A histidine sits amid the target surface in question, a dUTPase family protein from Clostridium, with a set of aspartates, some exposed isoleucines and a short serine-containing loop around it. The binder was a helical minibinder of 85 residues. All structures and binding effects described here were computed, and none was measured.

Target sequence: MFVNDLFKEQKEFDEKLRINPELTEYKIKARKNLELHVKLSDLANATQCFAYTEDVLPSINDTTIFSKYLDCLRQVLSIGITNHYDNLAELFAQPTEDCLSDQFLNLYIDINDLIISRSEDHFKTLFEDLLTLGSTLGFSEDKIKGGLEKTFN

Starting binder: GILGRIDRLLHIIYGHLFQLDETGALPPEEIRRLREAAARLKERAAANRQNQPVLEEVEAELKGILAFLVPAAVANYERQKREAQ

Here is the predicted structure of the unmutated complex.
Amino acid sequence: MFVNDLFKEQKEFDEKLRINPELTEYKIKARKNLELHVKLSDLANATQCFAYTEDVLPSINDTTIFSKYLDCLRQVLSIGITNHYDNLAELFAQPTEDCLSDQFLNLYIDINDLIISRSEDHFKTLFEDLLTLGSTLGFSEDKIKGGLEKTFN
Amino acid sequence: GILGRIDRLLHIIYGHLFQLDETGALPPEEIRRLREAAARLKERAAANRQNQPVLEEVEAELKGILAFLVPAAVANYERQKREAQ
Repeated sequence: MFVNDLFKEQKEFDEKLRINPELTEYKIKARKNLELHVKLSDLANATQCFAYTEDVLPSINDTTIFSKYLDCLRQVLSIGITNHYDNLAELFAQPTEDCLSDQFLNLYIDINDLIISRSEDHFKTLFEDLLTLGSTLGFSEDKIKGGLEKTFN
Repeated sequence: GILGRIDRLLHIIYGHLFQLDETGALPPEEIRRLREAAARLKERAAANRQNQPVLEEVEAELKGILAFLVPAAVANYERQKREAQ
């Protein structure tokens, strides 16, 4: 997936945000990281990927799941801009044998790796694992790009 | 597959090495040694793409490098967080 135009769109959106003037740059970055954890948990809730009892059947509302997935993607784009990783041109969903719940656990690890060791390699790993999750959920690149473009307007 | 897992381990290792180098949390000679070790393991995996036992050894050695780096990365993050307050 080509991501350079997505970074440009997100950057324009972020420039219009009214930021709390009492927060330092460090605290804003910390808040963005925490919010990604929250958004990923909202997506996990929508998928019910953590259900393990007999009386709970996973129920997929594609519209809700897709909306929460796009929220995660936009947060990752915003984090990339803040950390100056917005020069990446193309990222890939990778083939995986991991079930949905394992992919969520890996995404939480990826977020924390980026927090403790801020690096382009960790940011790429996070973003590509999120694209892989999108593929597992059945979302095409065209659907994702079209959905993101609607959220920017 | 195992090649995908090896690639992911390499990215995670390089990510920790970058930050530890950037902050001076490990000596430059140790950073260079670990980068070289990871590069040799990458080359060995590339040369042995269909040799499962060799790839398993490469994966195990990369996990060993990561097991060393994670405590150093956590300690460095805790120090950085204290200094930023």

That histidine is the target's His122. In the starting model, binder helix 1 lay across it: Ile12 made a backbone hydrogen bond to it, and His16 rested against it. From the same helix, Arg8 formed salt bridges with target Asp110 and Asp129, His11 hydrogen-bonded to target Asp121, and Phe18 and Gln19 met the target's loop. On binder helix 3, Tyr77 covered target Ile115 and Ile116, while Ala84 leaned on target Tyr26. Each step was made on the best design so far, the working design, and compared with it.

## Step 1: Q19N

The predicted effect of Q19N, on helix 1, was positive. Binder Gln19 had rested against Ser117 in the target's loop. Asn19 kept that contact and added a hydrogen bond to the backbone of target Arg118, probably because a side chain one methylene shorter placed its amide at a more suitable distance. The change was kept.

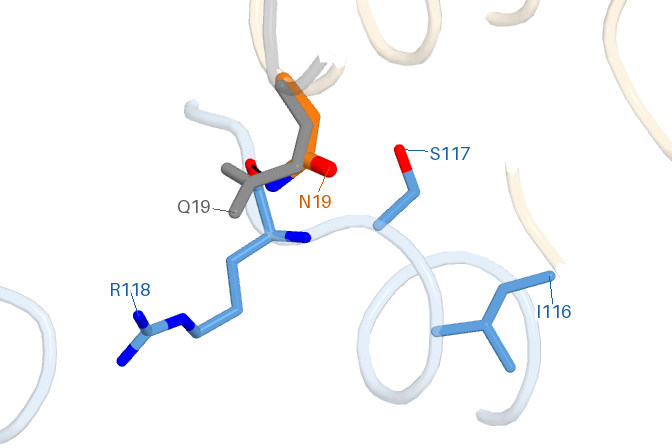
Q19N beside target Ile116, Ser117 and Arg118, with the old side chain in gray, the new one in orange and target residues in blue. Only one of the repeated predictions is pictured each time, with dashes for its possible hydrogen bonds; the text follows the consensus of the predictions, so the two can differ.

## Step 2: H16F

H16F ranked lower than the working design. The phenyl ring still lay against target Ser117 and His122 and also reached Asp113 and Ile116, but it could not reproduce the histidine's hydrogen bond to Ser117. A helical turn away, binder Ile12 lost its backbone hydrogen bond to target His122. In this setting, the polar losses apparently outweighed the wider packing, and His16 stayed.

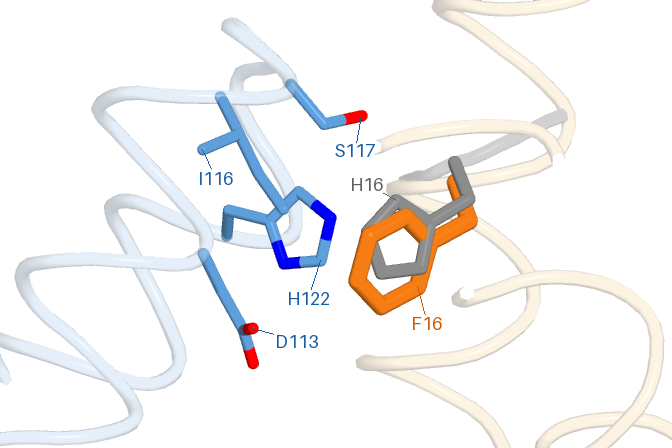
H16F among target Asp113, Ile116, Ser117 and His122.

## Step 3: V74I

V74I, on helix 3, was predicted to be harmless, ranking about level. Valine and isoleucine both just grazed target Ile116, so the extra methyl group seems to have had little to do. Binder Asn19 picked up packing against target Arg118 without an evident benefit. The working design retained Val74.

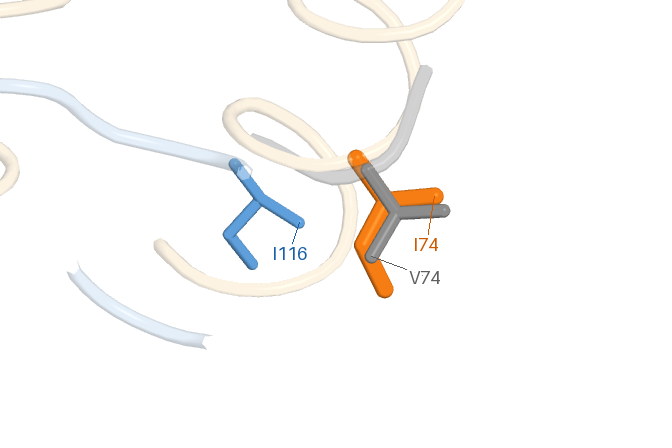
V74I next to target Ile116.

## Step 4: F18Q

F18Q gave a poorer predicted binder. Both side chains reached from helix 1 to lie against target Ser119, and the new amide found no hydrogen-bond partner on the target. The contacts do not explain the drop. The change was discarded.

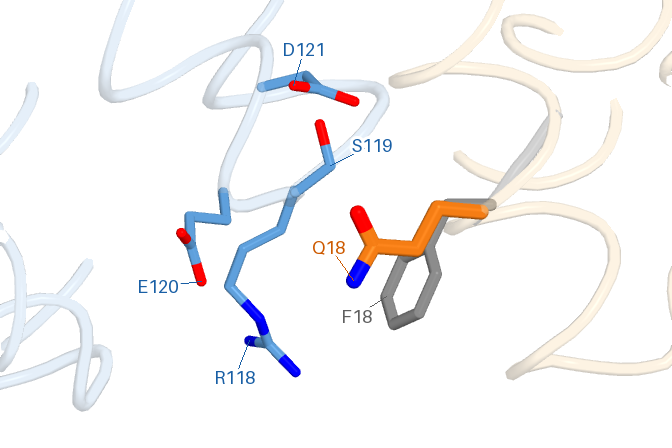
F18Q facing target Arg118, Ser119, Glu120 and Asp121.

## Step 5: H11N/A84L

Together, H11N/A84L had a negative predicted effect. Binder His11 by now only brushed target Asp121, His122 and Thr125, and the shorter Asn11 fell out of reach of His122. On helix 3, Leu84 met target Tyr26 as alanine had. Neither change gained a partner, but the loss cannot be assigned to one of them, and both were dropped.

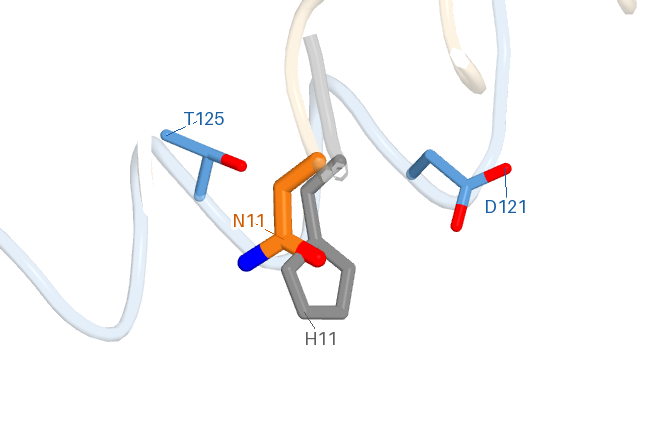
H11N near target Asp121 and Thr125.

## Step 6: A73S

A73S, on helix 3, was predicted to be harmful. Ala73 had made glancing contact with target Ile116 and Ser117, whereas serine pressed more closely on Ile116. Binder Gly15 gained a backbone hydrogen bond to target Ser117, while binder His16 lost its own bond to that residue. This exchange, or a hydroxyl placed beside a nonpolar side chain, may have been the cost. Ala73 remained.

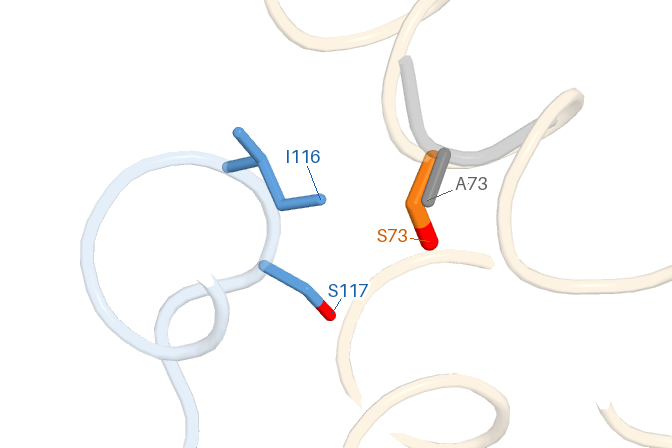
A73S alongside target Ile116 and Ser117.

## Step 7: Y77F

With Y77F, the predicted effect was neutral. Phenylalanine covered target Ile115 and Ile116 just as tyrosine had, which suggests that the ring did the work on this hydrophobic patch and the hydroxyl contributed little. Tyr77 stayed in the working design.

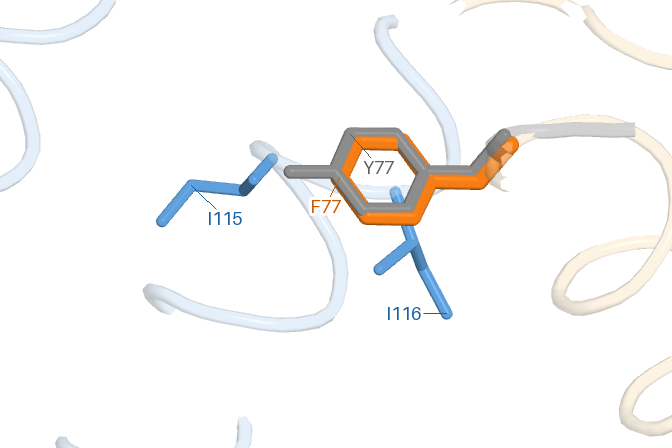
Y77F with target Ile115 and Ile116.

## Step 8: H16R

H16R ranked far lower. Histidine had fitted against target Ser117 and His122, with hydrogen bonds to both, but the arginine variant could not be placed reliably on the target, so its contacts are unknown. A long, charged chain may be a poor substitute for a compact ring here. The change was not kept.

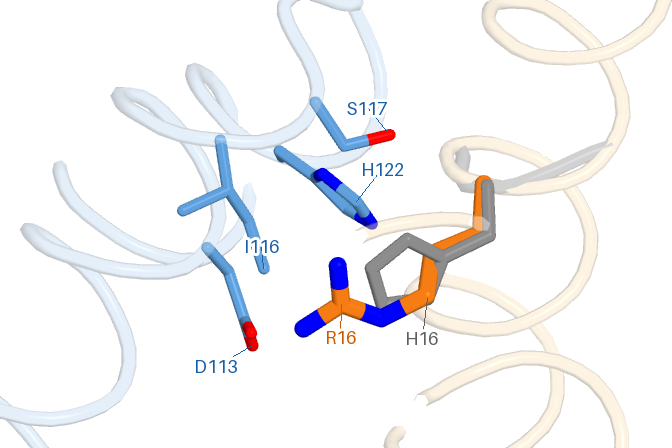
The H16R variant laid onto the earlier design's pose, with target Asp113, Ile116, Ser117 and His122.

## Step 9: H11R

H11R produced a better predicted binder. Where histidine had only skimmed the surface, Arg11 lay along target Asp121 and Thr125 and formed a salt bridge with Glu128. Length and positive charge probably both suited this acidic helix, which the short, neutral asparagine of step 5 had hardly reached. Arg11 was carried forward.

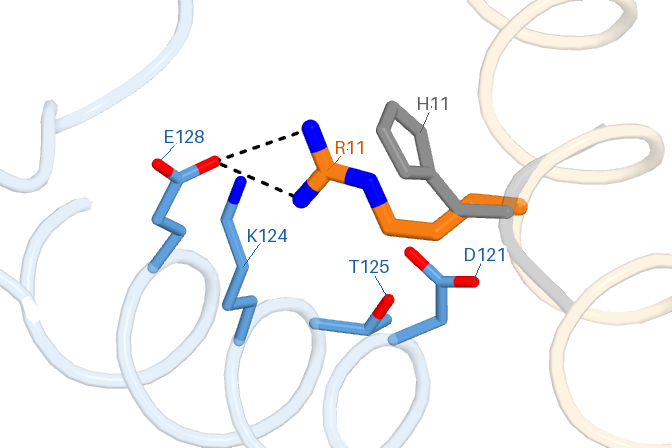
H11R opposite target Asp121, Lys124, Thr125 and Glu128.

## Step 10: N19V/A73T

The predicted effect of N19V/A73T was strongly negative, and no trustworthy model of the complex emerged. Valine has no amide to continue binder Asn19's hydrogen bond to the backbone of target Arg118. Threonine added bulk and a hydroxyl where binder Ala73 had sat near target Ile116 and Ser117. Both new residues are also beta-branched, which helices tend to disfavor. Either change could have been responsible, and neither was kept.

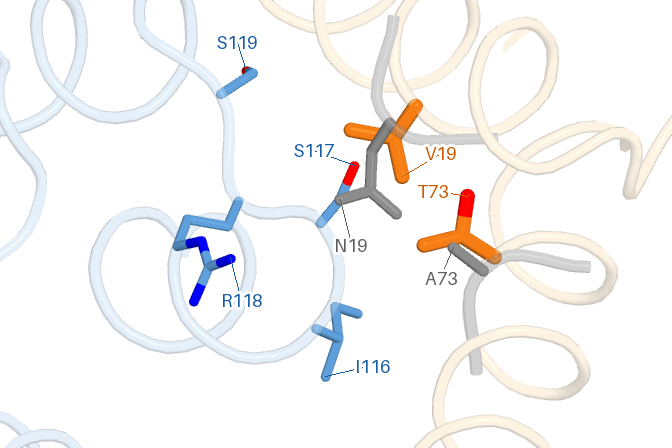
N19V/A73T with target Ile116, Ser117, Arg118 and Ser119.

## Step 11: I12R/F18A

I12R/F18A ranked far higher. Binder position 12 gave up its backbone hydrogen bond to target His122, and the new arginine lay against target Ile109 and formed a salt bridge with Asp113. Ala18 made only light contact with target Ser119 and Asp121. Elsewhere, binder Arg8 gained a hydrogen bond to the backbone of target Asn106, and binder His16 now touched and hydrogen-bonded to target Asp113.

Arginine plausibly suited this spot, offering an aliphatic stem to the isoleucine and a positive tip to the aspartate. Neither change was tried alone, however, so the credit belongs to the pair. Both entered the working design.

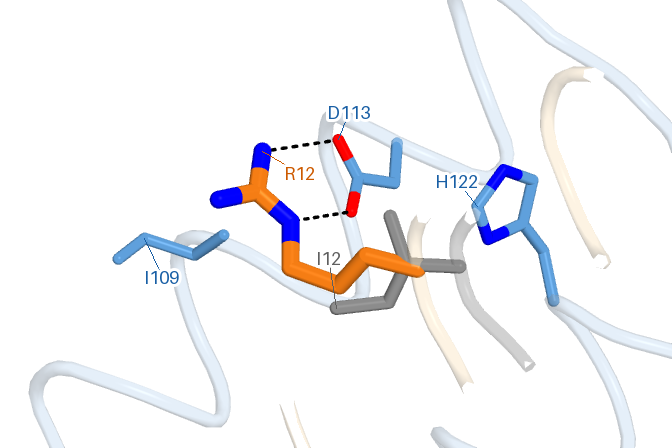
I12R with target Ile109, Asp113 and His122.

## Step 12: H16F

Made on this working design, H16F was predicted to be helpful. The histidine's side-chain hydrogen bonds to target Asp113, Ser117 and His122 disappeared. Phe16 still packed against those residues, added Ile116 and preserved the backbone hydrogen bond to His122. It was carried forward.

The same change had ranked lower in step 2, before binder positions 11, 12 and 18 were altered. One reading is that it then cost Ile12's backbone hydrogen bond, which by now was already gone. Binder Arg12 may also have given target Asp113 the polar partner that a phenyl ring could not provide. The value of a change can depend on its neighbors.

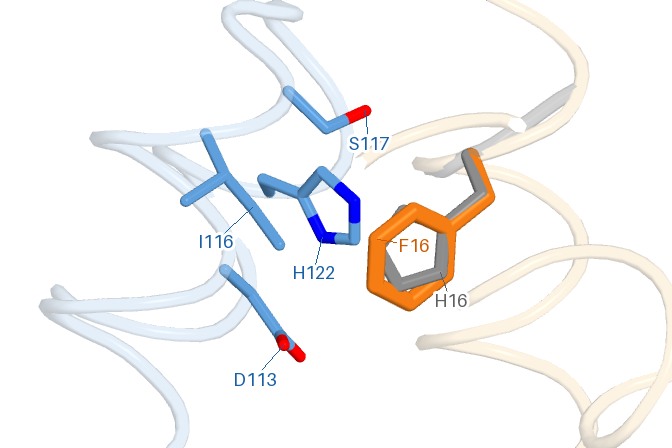
H16F surrounded by target Asp113, Ile116, Ser117 and His122.

## Step 13: Y77I

Y77I made for a poorer predicted binder. Isoleucine scarcely reached target Ile115 and Ile116, and farther along helix 3, binder Ala84 lost contact with target Tyr26. Given the tolerance for phenylalanine, the position seems to have needed a ring's reach and breadth as well as hydrophobicity. Tyr77 was retained.

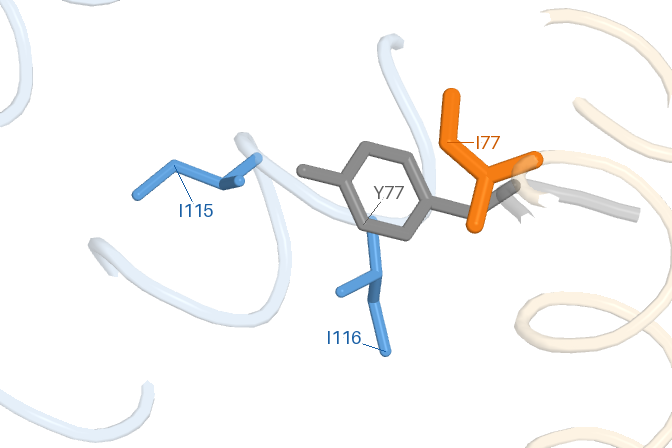
Y77I across from target Ile115 and Ile116.

## Step 14: F16K/A84L

The combination F16K/A84L ranked lower. Lys16 formed a salt bridge with target Asp113 and a hydrogen bond to Ser117 and kept the backbone bond to His122, but the ring's packing was gone. Leu84 again met target Tyr26, and binder Arg11 gained contact with target Thr125. The polar gains may not have repaid the lost packing, although A84L could also have contributed. Both changes were set aside.

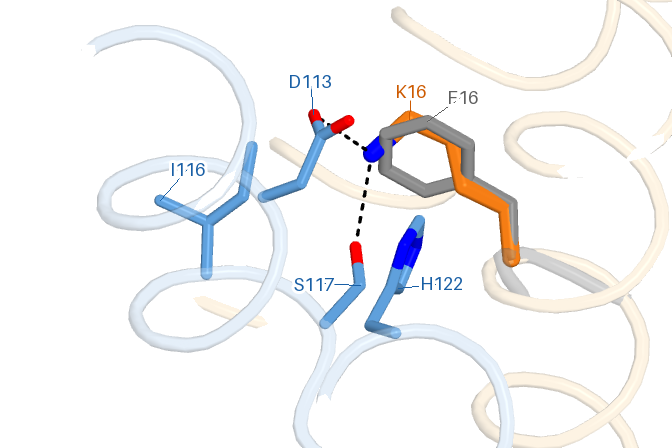
F16K near target Asp113, Ile116, Ser117 and His122.

## Step 15: F16L

F16L was predicted to be very harmful. Leucine held on to target His122, through packing and the backbone hydrogen bond, but no longer covered Asp113, Ile116 or Ser117. Binder Arg11 settled against target Thr125, and binder Arg12 gained contact with target Ile109 and a backbone hydrogen bond to His122. Those gains apparently could not replace a broad, flat ring, so Phe16 stayed.

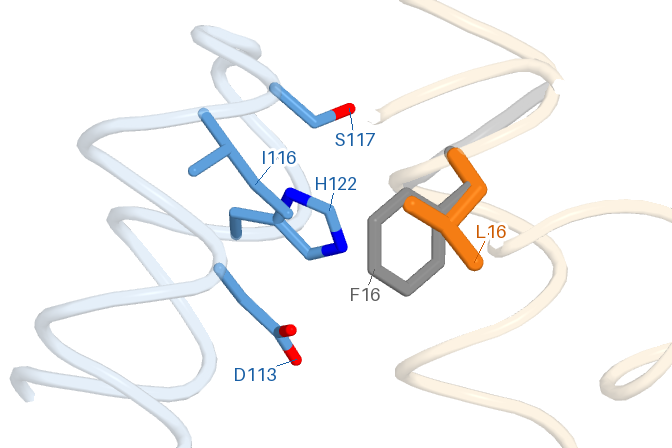
F16L beside target Asp113, Ile116, Ser117 and His122.

## Step 16: F16I

F16I gave a far poorer predicted binder. Isoleucine merely grazed target Ser117 and His122, and even this position's backbone hydrogen bond was lost. Binder Arg12 made the same gains as in the leucine variant. The two results together suggest that the shape of the ring mattered beyond its nonpolar character. The change was discarded.

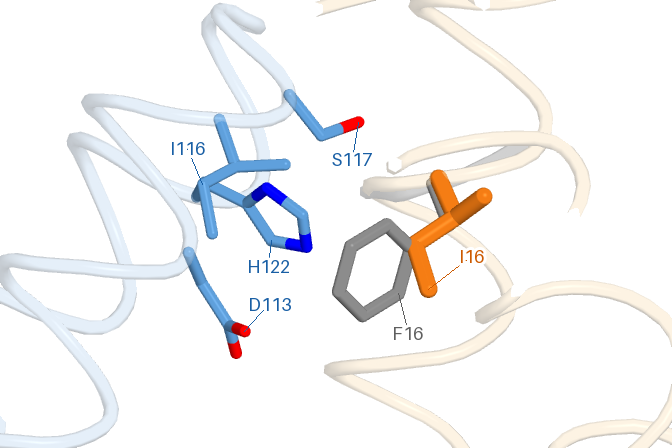
F16I with target Asp113, Ile116, Ser117 and His122.

## Step 17: Y77P

For Y77P, the predicted effect was negative. Proline made no lasting target contact, giving up the packing on Ile115 and Ile116, and binder Ala84 left target Tyr26. Instead, binder Arg79 met target Ile116, binder Glu83 met target Tyr26, and binder Arg82 came near the likewise positive target Arg118. Proline lacks the backbone NH that a helix relies on, so it may have distorted the end of helix 3. Tyr77 was kept.

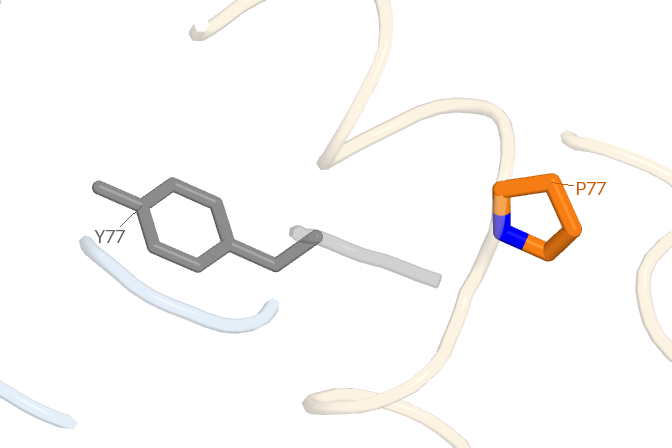
Y77P, with the old binder laid onto the new pose and no target residue near enough to be drawn.

## The resulting design

The best design overall was the one from step 12. It carried H11R/I12R/H16F/F18A/Q19N and ranked far higher than the start, with a confidently predicted interface.

Final binder: GILGRIDRLLRRIYGFLANLDETGALPPEEIRRLREAAARLKERAAANRQNQPVLEEVEAELKGILAFLVPAAVANYERQKREAQ

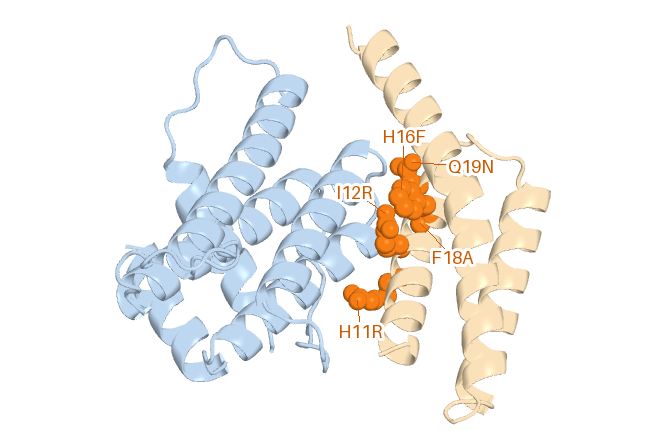
The whole final complex, with the target in pale blue, the binder in pale orange and side chains that differ from the start as orange spheres.

## What the predictions favored

Along helix 1, the predictions favored arginines facing the target's acidic residues. In the final model, binder Arg8 paired with target Asp110 and Asp129 and also bonded to Asn106, while binder Arg12 paired with target Asp113. Binder Arg11 had exchanged target Glu128 for Asp129, so its exact partner was less certain.

At binder position 16, they favored a flat ring against target His122, with phenylalanine preferred to histidine once Arg11, Arg12 and Ala18 were present. At the target's loop, they favored the short amide of binder Asn19, bonded to the backbone of Arg118. Binder Ala18 was supported only in company with Arg12. On helix 3, either tyrosine or phenylalanine at position 77 served to cover target Ile115 and Ile116, and alanine sufficed at positions 73 and 84.

The predictions argued against arginine or branched aliphatic residues at binder position 16, isoleucine or proline at 77, glutamine at 18 and serine at 73. Asn11, Lys16, Val19, Thr73 and Leu84 appeared only in pairs that ranked lower, so the case for avoiding each one individually was weaker.